User: An arginine sits among glutamates at one side of a site on this target, a DsbA family protein from Betaproteobacteria. What does a nanobody need to fit there?

Target: MPSLIYIADPMCSWCYGFGPELAALLEGLPGMPIEIVVGGLRPYATKPMDASLKASLLEHWHKVADQTGLPFSYDGLSREGFIYNTEPACRAVVAARMLAPKASLFAFHEIQRAFYSEAQDVTQGKVLASIVVKALSESGYPTD

Starting nanobody: EVQLVESGGGLVQAGGSLRLSCVASGILLGNYANAWYRQPPGNERDWVATIYKDTLRYADSVKGRFTVSRDNAKNTLYLQMNSLEPEDTATYYCWDFRYFIWGQGTLVTVSS

Backbone model:
Amino acid sequence: MPSLIYIADPMCSWCYGFGPELAALLEGLPGMPIEIVVGGLRPYATKPMDASLKASLLEHWHKVADQTGLPFSYDGLSREGFIYNTEPACRAVVAARMLAPKASLFAFHEIQRAFYSEAQDVTQGKVLASIVVKALSESGYPTD
Amino acid sequence: EVQLVESGGGLVQAGGSLRLSCVASGILLGNYANAWYRQPPGNERDWVATIYKDTLRYADSVKGRFTVSRDNAKNTLYLQMNSLEPEDTATYYCWDFRYFIWGQGTLVTVSS
């Protein structure tokens, strides 16, 4: 049985915006296994964003919001000295996959929601741990 | 079983109104954002309107004419469509951003 491999990063706004299209694809492929593989975007891992990069990201977020209707809180990019380090969130998805493979995509989406719509700092391990633990406990729908 | 079921579509003349409903079963609407999309014949699905908490957002092409709302007691999402134009002809889909699920769609045809 073939499977679908989704290569993504939870702090990539393209990946956030793609959710509805991914769901439509999967509805056309009932029973298709899907596996998320995270690919880190590392160019911003060690230094804070300058004003030019923040403005560019905000413009892009607005475009995604207008195209997709996805909720955004723009306060998430307002932190002074914020280092846009995608590695901790990627590691959190890997950890979720190791602990509960069937719940890893849901955990991925919950990290996206926390970052983009709730302005949570998903570069911090404590924030990520809280999100993943809650996501794993709630995954598989309310059948537990 | 988790389902979103749209209804209320039909044929209407330009300038007319329709109210679409989307009833959810197996999940509660409003755990996150809910939205309406539409797919014109031969085209991709386009975003129409989103409701999230107290925020209502609309695509530019429908602002002032369409209103999204949700009745949590009935677990139902609504789209009130006024001043309909032939360009509004499409299959309309209900979407839940938390559970990543689409409805089956309801067809709206606006004749000139």

Advisor: The structures and binding effects are all predictions, so they may be mistaken. The nanobody lies across several helices and a target loop containing Gly69, Leu70 and Pro71. Each mutant changes the parent sequence, meaning the best nanobody so far. Numbering runs sequentially along each chain, not by an antibody scheme.

User: What comes of changing arginine 57 to alanine and tyrosine 99 to serine?

Advisor: Arg57, in CDR2, hydrogen-bonds to the backbone of target Ala65 and forms a salt bridge with target Asp66. Tyr99, in CDR3, grazes target Tyr141. The modelled interaction gets much weaker, with no reliable placement of the nanobody. Losing the arginine's bonds may be responsible, but the pair does not isolate that.

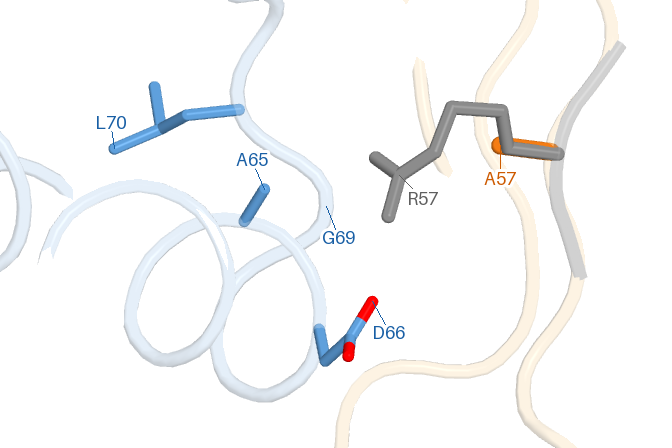
Arginine 57 to alanine, overlaid on the parent's pose near target Ala65 and Asp66, with the old side chain gray, the new one orange and target residues blue. Throughout, dashed lines are the polar contacts of just the one model drawn; the text goes by what most predictions agree on, which may be fewer bonds.

User: And phenylalanine 97 to asparagine?

Advisor: Phe97, in CDR3, rests against target Leu70. The change is predicted to be beneficial, and this mutant becomes the parent sequence. Asn97 only brushes target Pro20 and Leu70, so its contacts do not explain the gain.

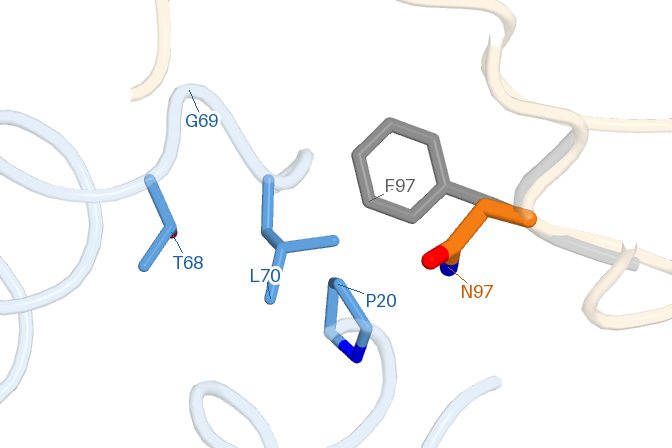
Phenylalanine 97 to asparagine, near target Pro20 and Leu70.

User: What about asparagine 97 to aspartate?

Advisor: Asn97 has just those light contacts, and replacing it is predicted to be neutral, so asparagine stays. The backbone of Asp97 hydrogen-bonds to target Arg113. Either small polar side chain seems acceptable.

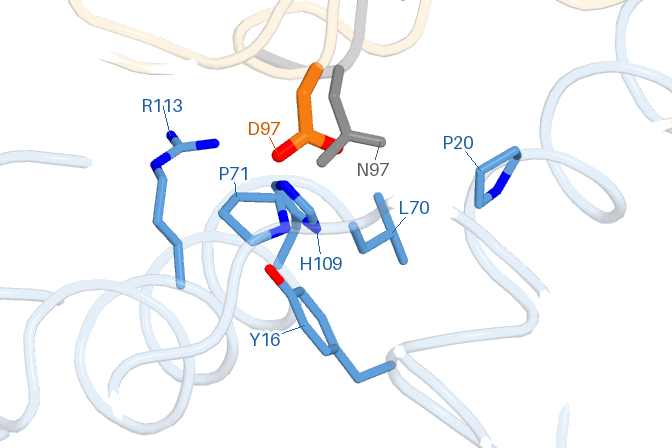
Asparagine 97 to aspartate, near target Leu70 and Arg113.

User: How does arginine 57 to tyrosine fare?

Advisor: Arg57 holds target Ala65 and Asp66. With tyrosine the modelled interaction gets weaker. The ring finds no lasting contact, probably because it lacks the charge and flexible reach that suit an aspartate beside an exposed backbone.

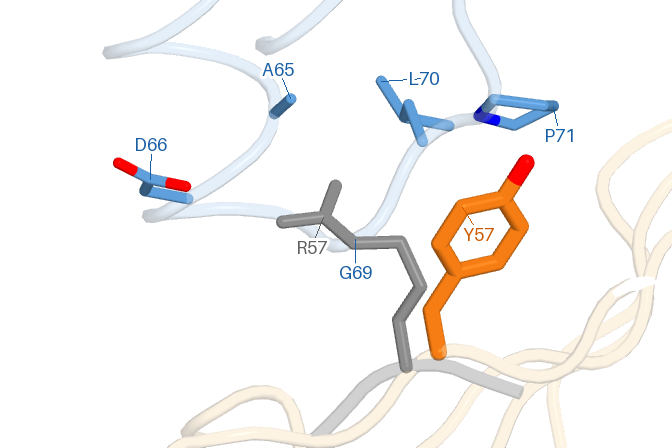
Arginine 57 to tyrosine, near target Ala65 and Asp66.

User: And tyrosine 52 to alanine?

Advisor: Tyr52, in CDR2, lies against target Pro71. This change is predicted to be deleterious. Alanine scarcely reaches the proline, suggesting that the ring supplies useful packing, as aromatic rings often do against proline.

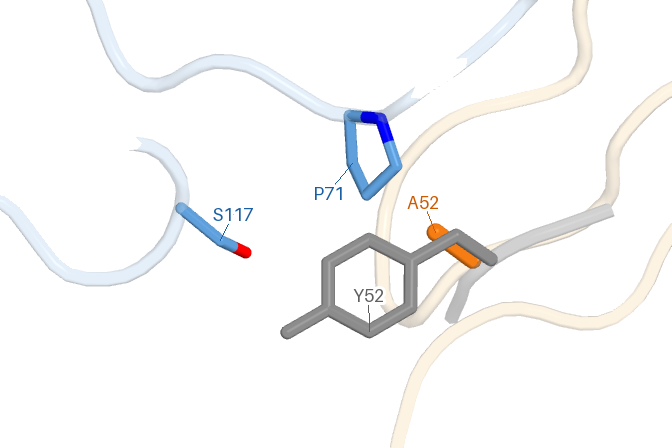
Tyrosine 52 to alanine, near target Pro71 and Ser117.

User: What does arginine 98 to glycine do?

Advisor: Arg98, in CDR3, forms salt bridges with target Glu110 and Glu138, while sitting near the positive target Arg113. The modelled interaction is about the same, and arginine stays. Gly98 only skims that target arginine, and binder Lys53 gains a salt bridge to target Glu118. Reduced repulsion may help offset the lost bridges.

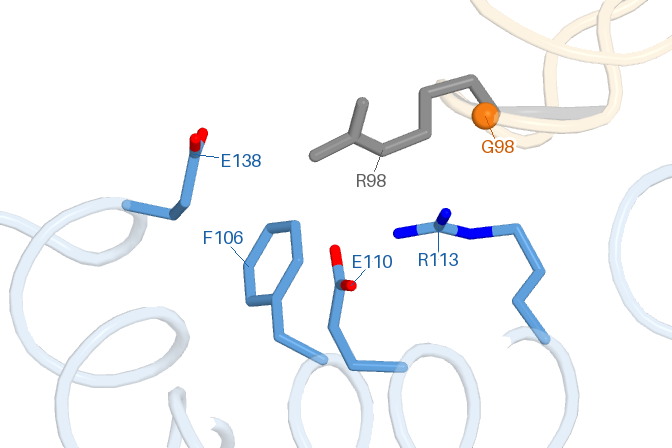
Arginine 98 to glycine, near target Glu110, Arg113 and Glu138.

User: What about tyrosine 32 to tryptophan with isoleucine 101 to proline?

Advisor: Tyr32, in CDR1, hydrogen-bonds to target Tyr16 and Ser117 and leans on target Pro71 and Arg113. Ile101, in CDR3, has no consistent contact. The pair is predicted to be strongly deleterious, and no dependable complex emerges. Tryptophan could crowd the site, or proline could distort CDR3.

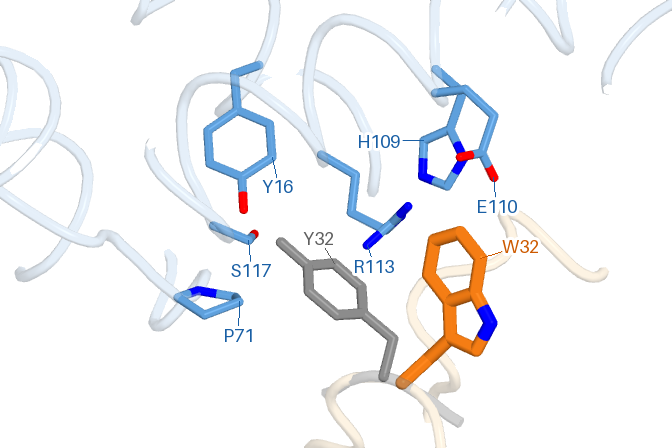
Tyrosine 32 to tryptophan, near target Tyr16, Arg113 and Ser117.

User: And alanine 33 to leucine?

Advisor: Ala33, in CDR1, sits against target Pro71. Here the modelled interaction gets far weaker. The nanobody's position becomes uncertain, plausibly because the space beside the proline fits little more than a methyl group.

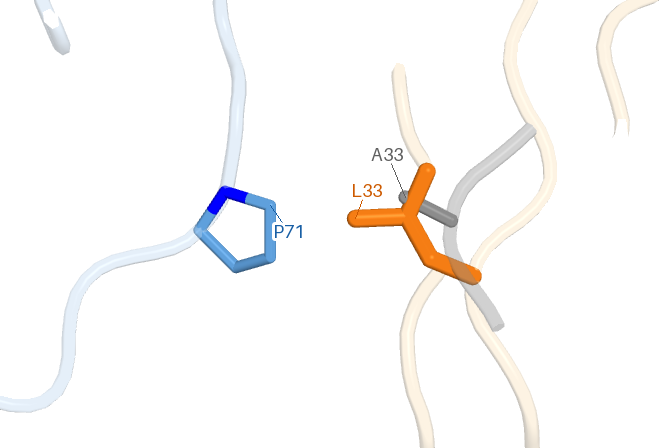
Alanine 33 to leucine, near target Pro71.

User: What happens with tyrosine 99 to histidine?

Advisor: In the current parent sequence, Tyr99 touches target Pro142. The change is predicted to be neutral and is not kept. His99 makes no persistent contact, so the tyrosine's packing probably contributes little.

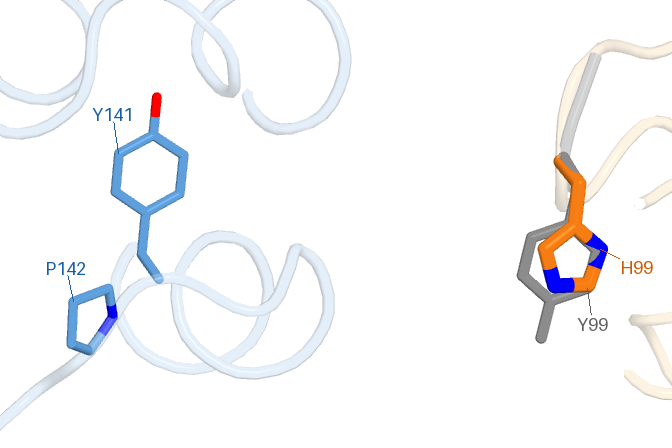
Tyrosine 99 to histidine, near target Tyr141 and Pro142.

User: And tyrosine 32 to leucine with phenylalanine 100 to alanine?

Advisor: Tyr32 bonds to target Tyr16 and Ser117, while Phe100, in CDR3, covers target Gly19, Ala23 and His109. The modelled interaction gets much weaker. Leu32 retains only packing against target Arg113, and Ala100 hardly reaches target Ala23. Lost hydrogen bonds, lost aromatic packing or both could account for it.

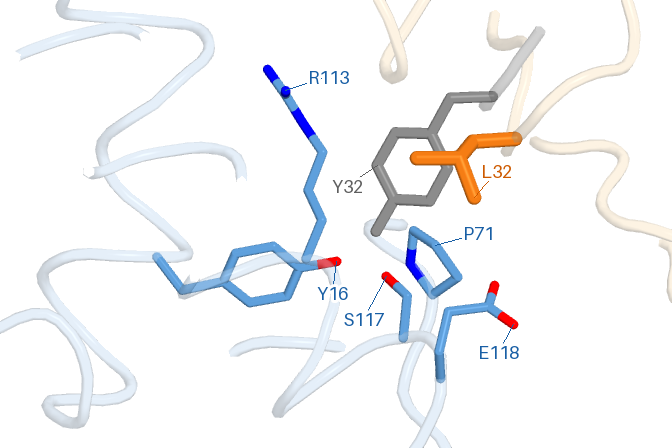
Tyrosine 32 to leucine, near target Tyr16, Arg113 and Ser117.

User: How about tryptophan 95 to serine with phenylalanine 100 to leucine?

Advisor: Trp95, in CDR3, spreads over target Gly19, Pro20 and Ala23, a patch it shares with binder Phe100. Together the changes are predicted to be deleterious. Ser95 loses touch with the target, whereas Leu100 meets target Gly19, Pro20 and His109. That points toward the missing tryptophan, although neither change is tested alone.

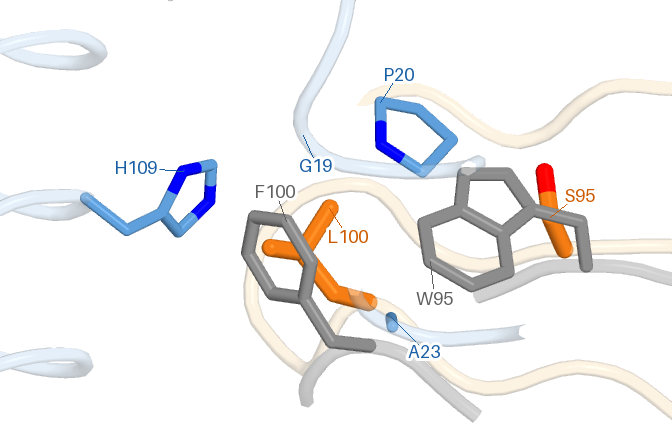
Tryptophan 95 to serine and phenylalanine 100 to leucine, near target Gly19, Pro20, Ala23 and His109.

User: And arginine 57 to leucine?

Advisor: Arg57 bonds to target Ala65 and Asp66. With leucine, the modelled interaction gets far weaker and no convincing arrangement is found. A hydrocarbon side chain can supply neither the hydrogen bond nor the salt bridge, a likely cause given that every mutant lacking this arginine suffers.

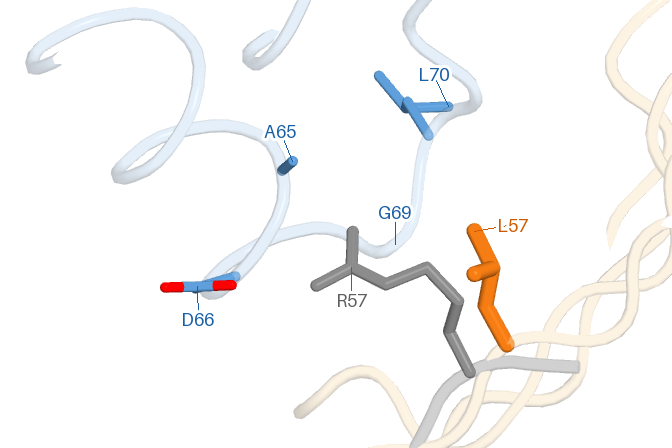
Arginine 57 to leucine, near target Ala65 and Asp66.

User: What about arginine 98 to lysine with tyrosine 99 to tryptophan?

Advisor: Arg98 pairs with target Glu110 and Glu138, and Tyr99 touches target Pro142. The modelled interaction gets stronger, so both changes join Asn97 in the parent sequence. Lys98 keeps both salt bridges, and its positive neighbour on the target is now Lys134 instead of Arg113. Trp99 reaches target Phe106, Glu138 and Pro142. The broader ring may help, but the credit belongs to the pair.

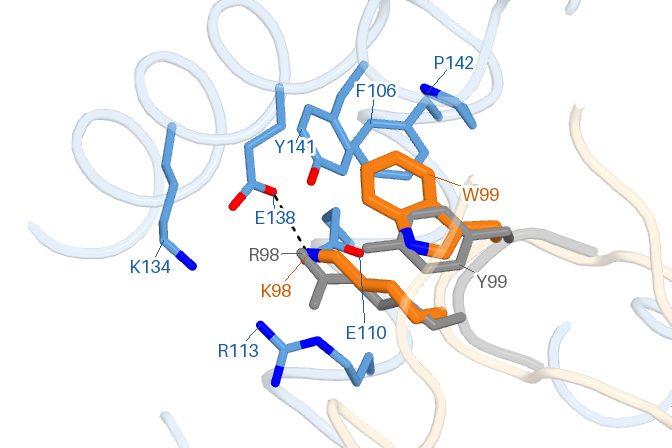
Arginine 98 to lysine and tyrosine 99 to tryptophan, near target Phe106, Glu110, Glu138 and Pro142.

User: And tyrosine 52 to histidine?

Advisor: Tyr52 now rests on target Pro71 and hydrogen-bonds to target Glu118. The swap is predicted to be neutral, and tyrosine stays. His52 keeps the proline contact without the bond, so a ring appears to matter more than the hydroxyl.

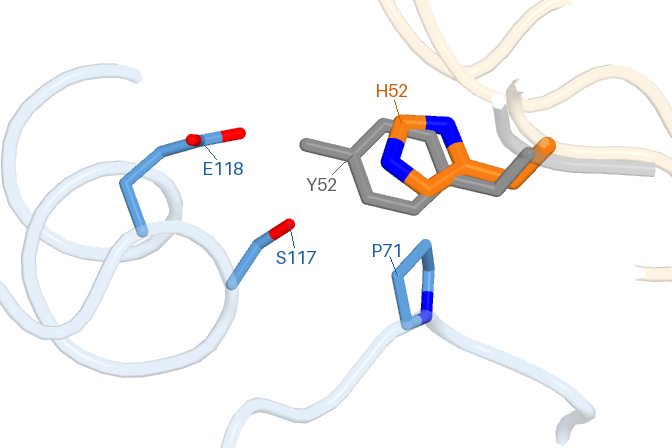
Tyrosine 52 to histidine, near target Pro71 and Glu118.

User: What does asparagine 97 to leucine do?

Advisor: Asn97 lightly touches target Leu70 and Pro71. The modelled interaction gets weaker, even though leucine packs against both. Since phenylalanine also trails asparagine, this position seems to prefer a small polar group to added hydrophobic contact.

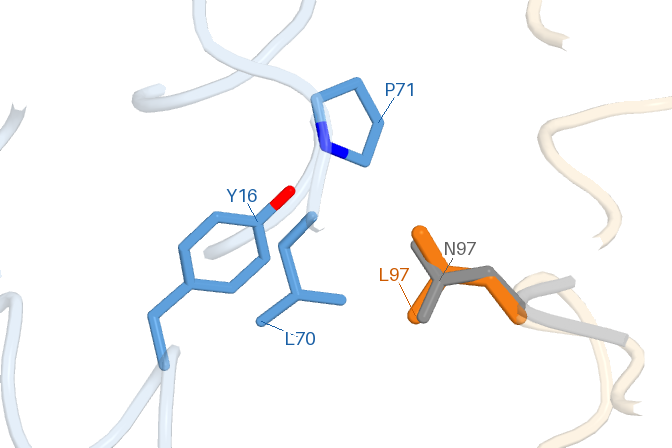
Asparagine 97 to leucine, near target Tyr16, Leu70 and Pro71.

User: And lysine 53 to leucine?

Advisor: Lys53, in CDR2, forms a salt bridge with target Glu118. The modelled interaction is essentially unchanged, and lysine stays. Leu53 has no stable contact, so the bridge, which comes and goes among mutants, looks dispensable.

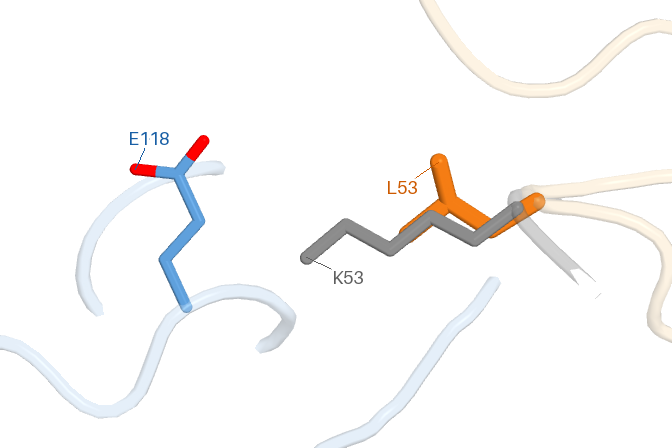
Lysine 53 to leucine, near target Glu118.

User: How does lysine 98 to tyrosine fare?

Advisor: Lys98 bridges target Glu110 and Glu138. Tyrosine is predicted to be strongly deleterious, leaving no trustworthy model of the complex. Lost charge alone is an unlikely explanation, because glycine is tolerated here in an earlier parent sequence. The rigid, bulky ring may not fit.

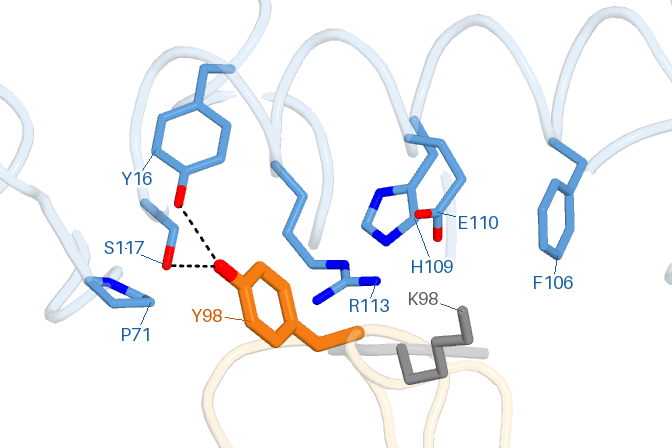
Lysine 98 to tyrosine, near target Phe106, Glu110 and Arg113.

User: And tyrosine 32 to aspartate?

Advisor: In this parent sequence, Tyr32 only leans on target Arg113. The change is predicted to be beneficial and is kept. Asp32 preserves that contact, adds a salt bridge to the same arginine and hydrogen-bonds to target Ser117. Binder Tyr52 and Asn97 also gain hydrogen bonds, to target Ser117 and Tyr16 respectively. A short acidic side chain probably complements the arginine while leaving its neighbours room.

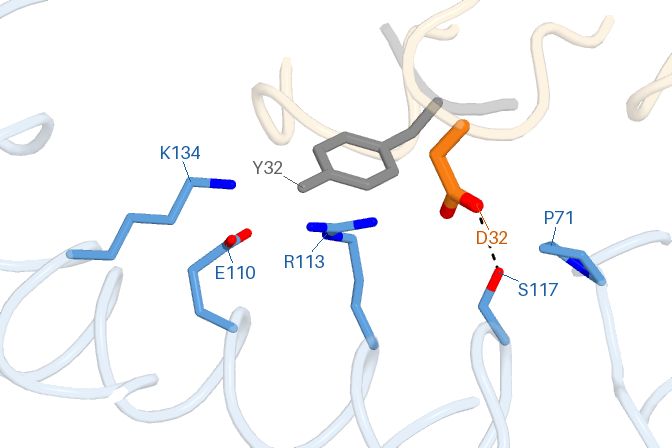
Tyrosine 32 to aspartate, near target Arg113 and Ser117.

User: Which design comes out best overall?

Advisor: The one carrying tyrosine 32 to aspartate, phenylalanine 97 to asparagine, arginine 98 to lysine and tyrosine 99 to tryptophan. Its modelled interaction is far stronger than the starting nanobody's, and its interface is predicted with confidence.

Final nanobody: EVQLVESGGGLVQAGGSLRLSCVASGILLGNDANAWYRQPPGNERDWVATIYKDTLRYADSVKGRFTVSRDNAKNTLYLQMNSLEPEDTATYYCWDNKWFIWGQGTLVTVSS

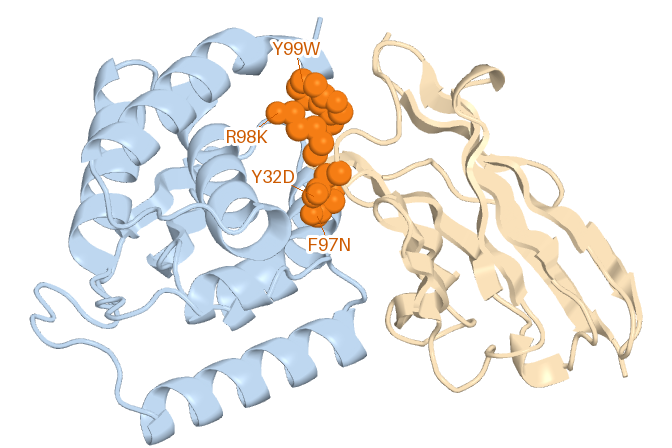
The whole final complex, with the target pale blue, the binder pale orange and side chains that differ from the start as orange spheres.

User: So what does this target want from a binder?

Advisor: The predictions favor two charge matches: binder Arg57 against target Asp66 and the nearby backbone, and binder Asp32 against target Arg113. Around target Pro71, they favor a tiny side chain at binder position 33, a ring at 52 and a small polar residue at 97.

Binder Trp95 and Phe100 cover the target helix around Gly19 to Ala23, and binder Lys98 with Trp99 suits target Glu110, Glu138 and Phe106, though support for these comes from paired changes. The framework's Tyr37, Trp47 and Trp102, and Thr50 in CDR2, also contact the target but are untested. Binder position 53 seems more forgiving.

In the binder, the predictions argue against replacing Arg57, enlarging Ala33, removing the ring at 52, putting hydrophobic bulk at 97 or tyrosine at 98, and, less certainly, shrinking the side chains at 95 and 100.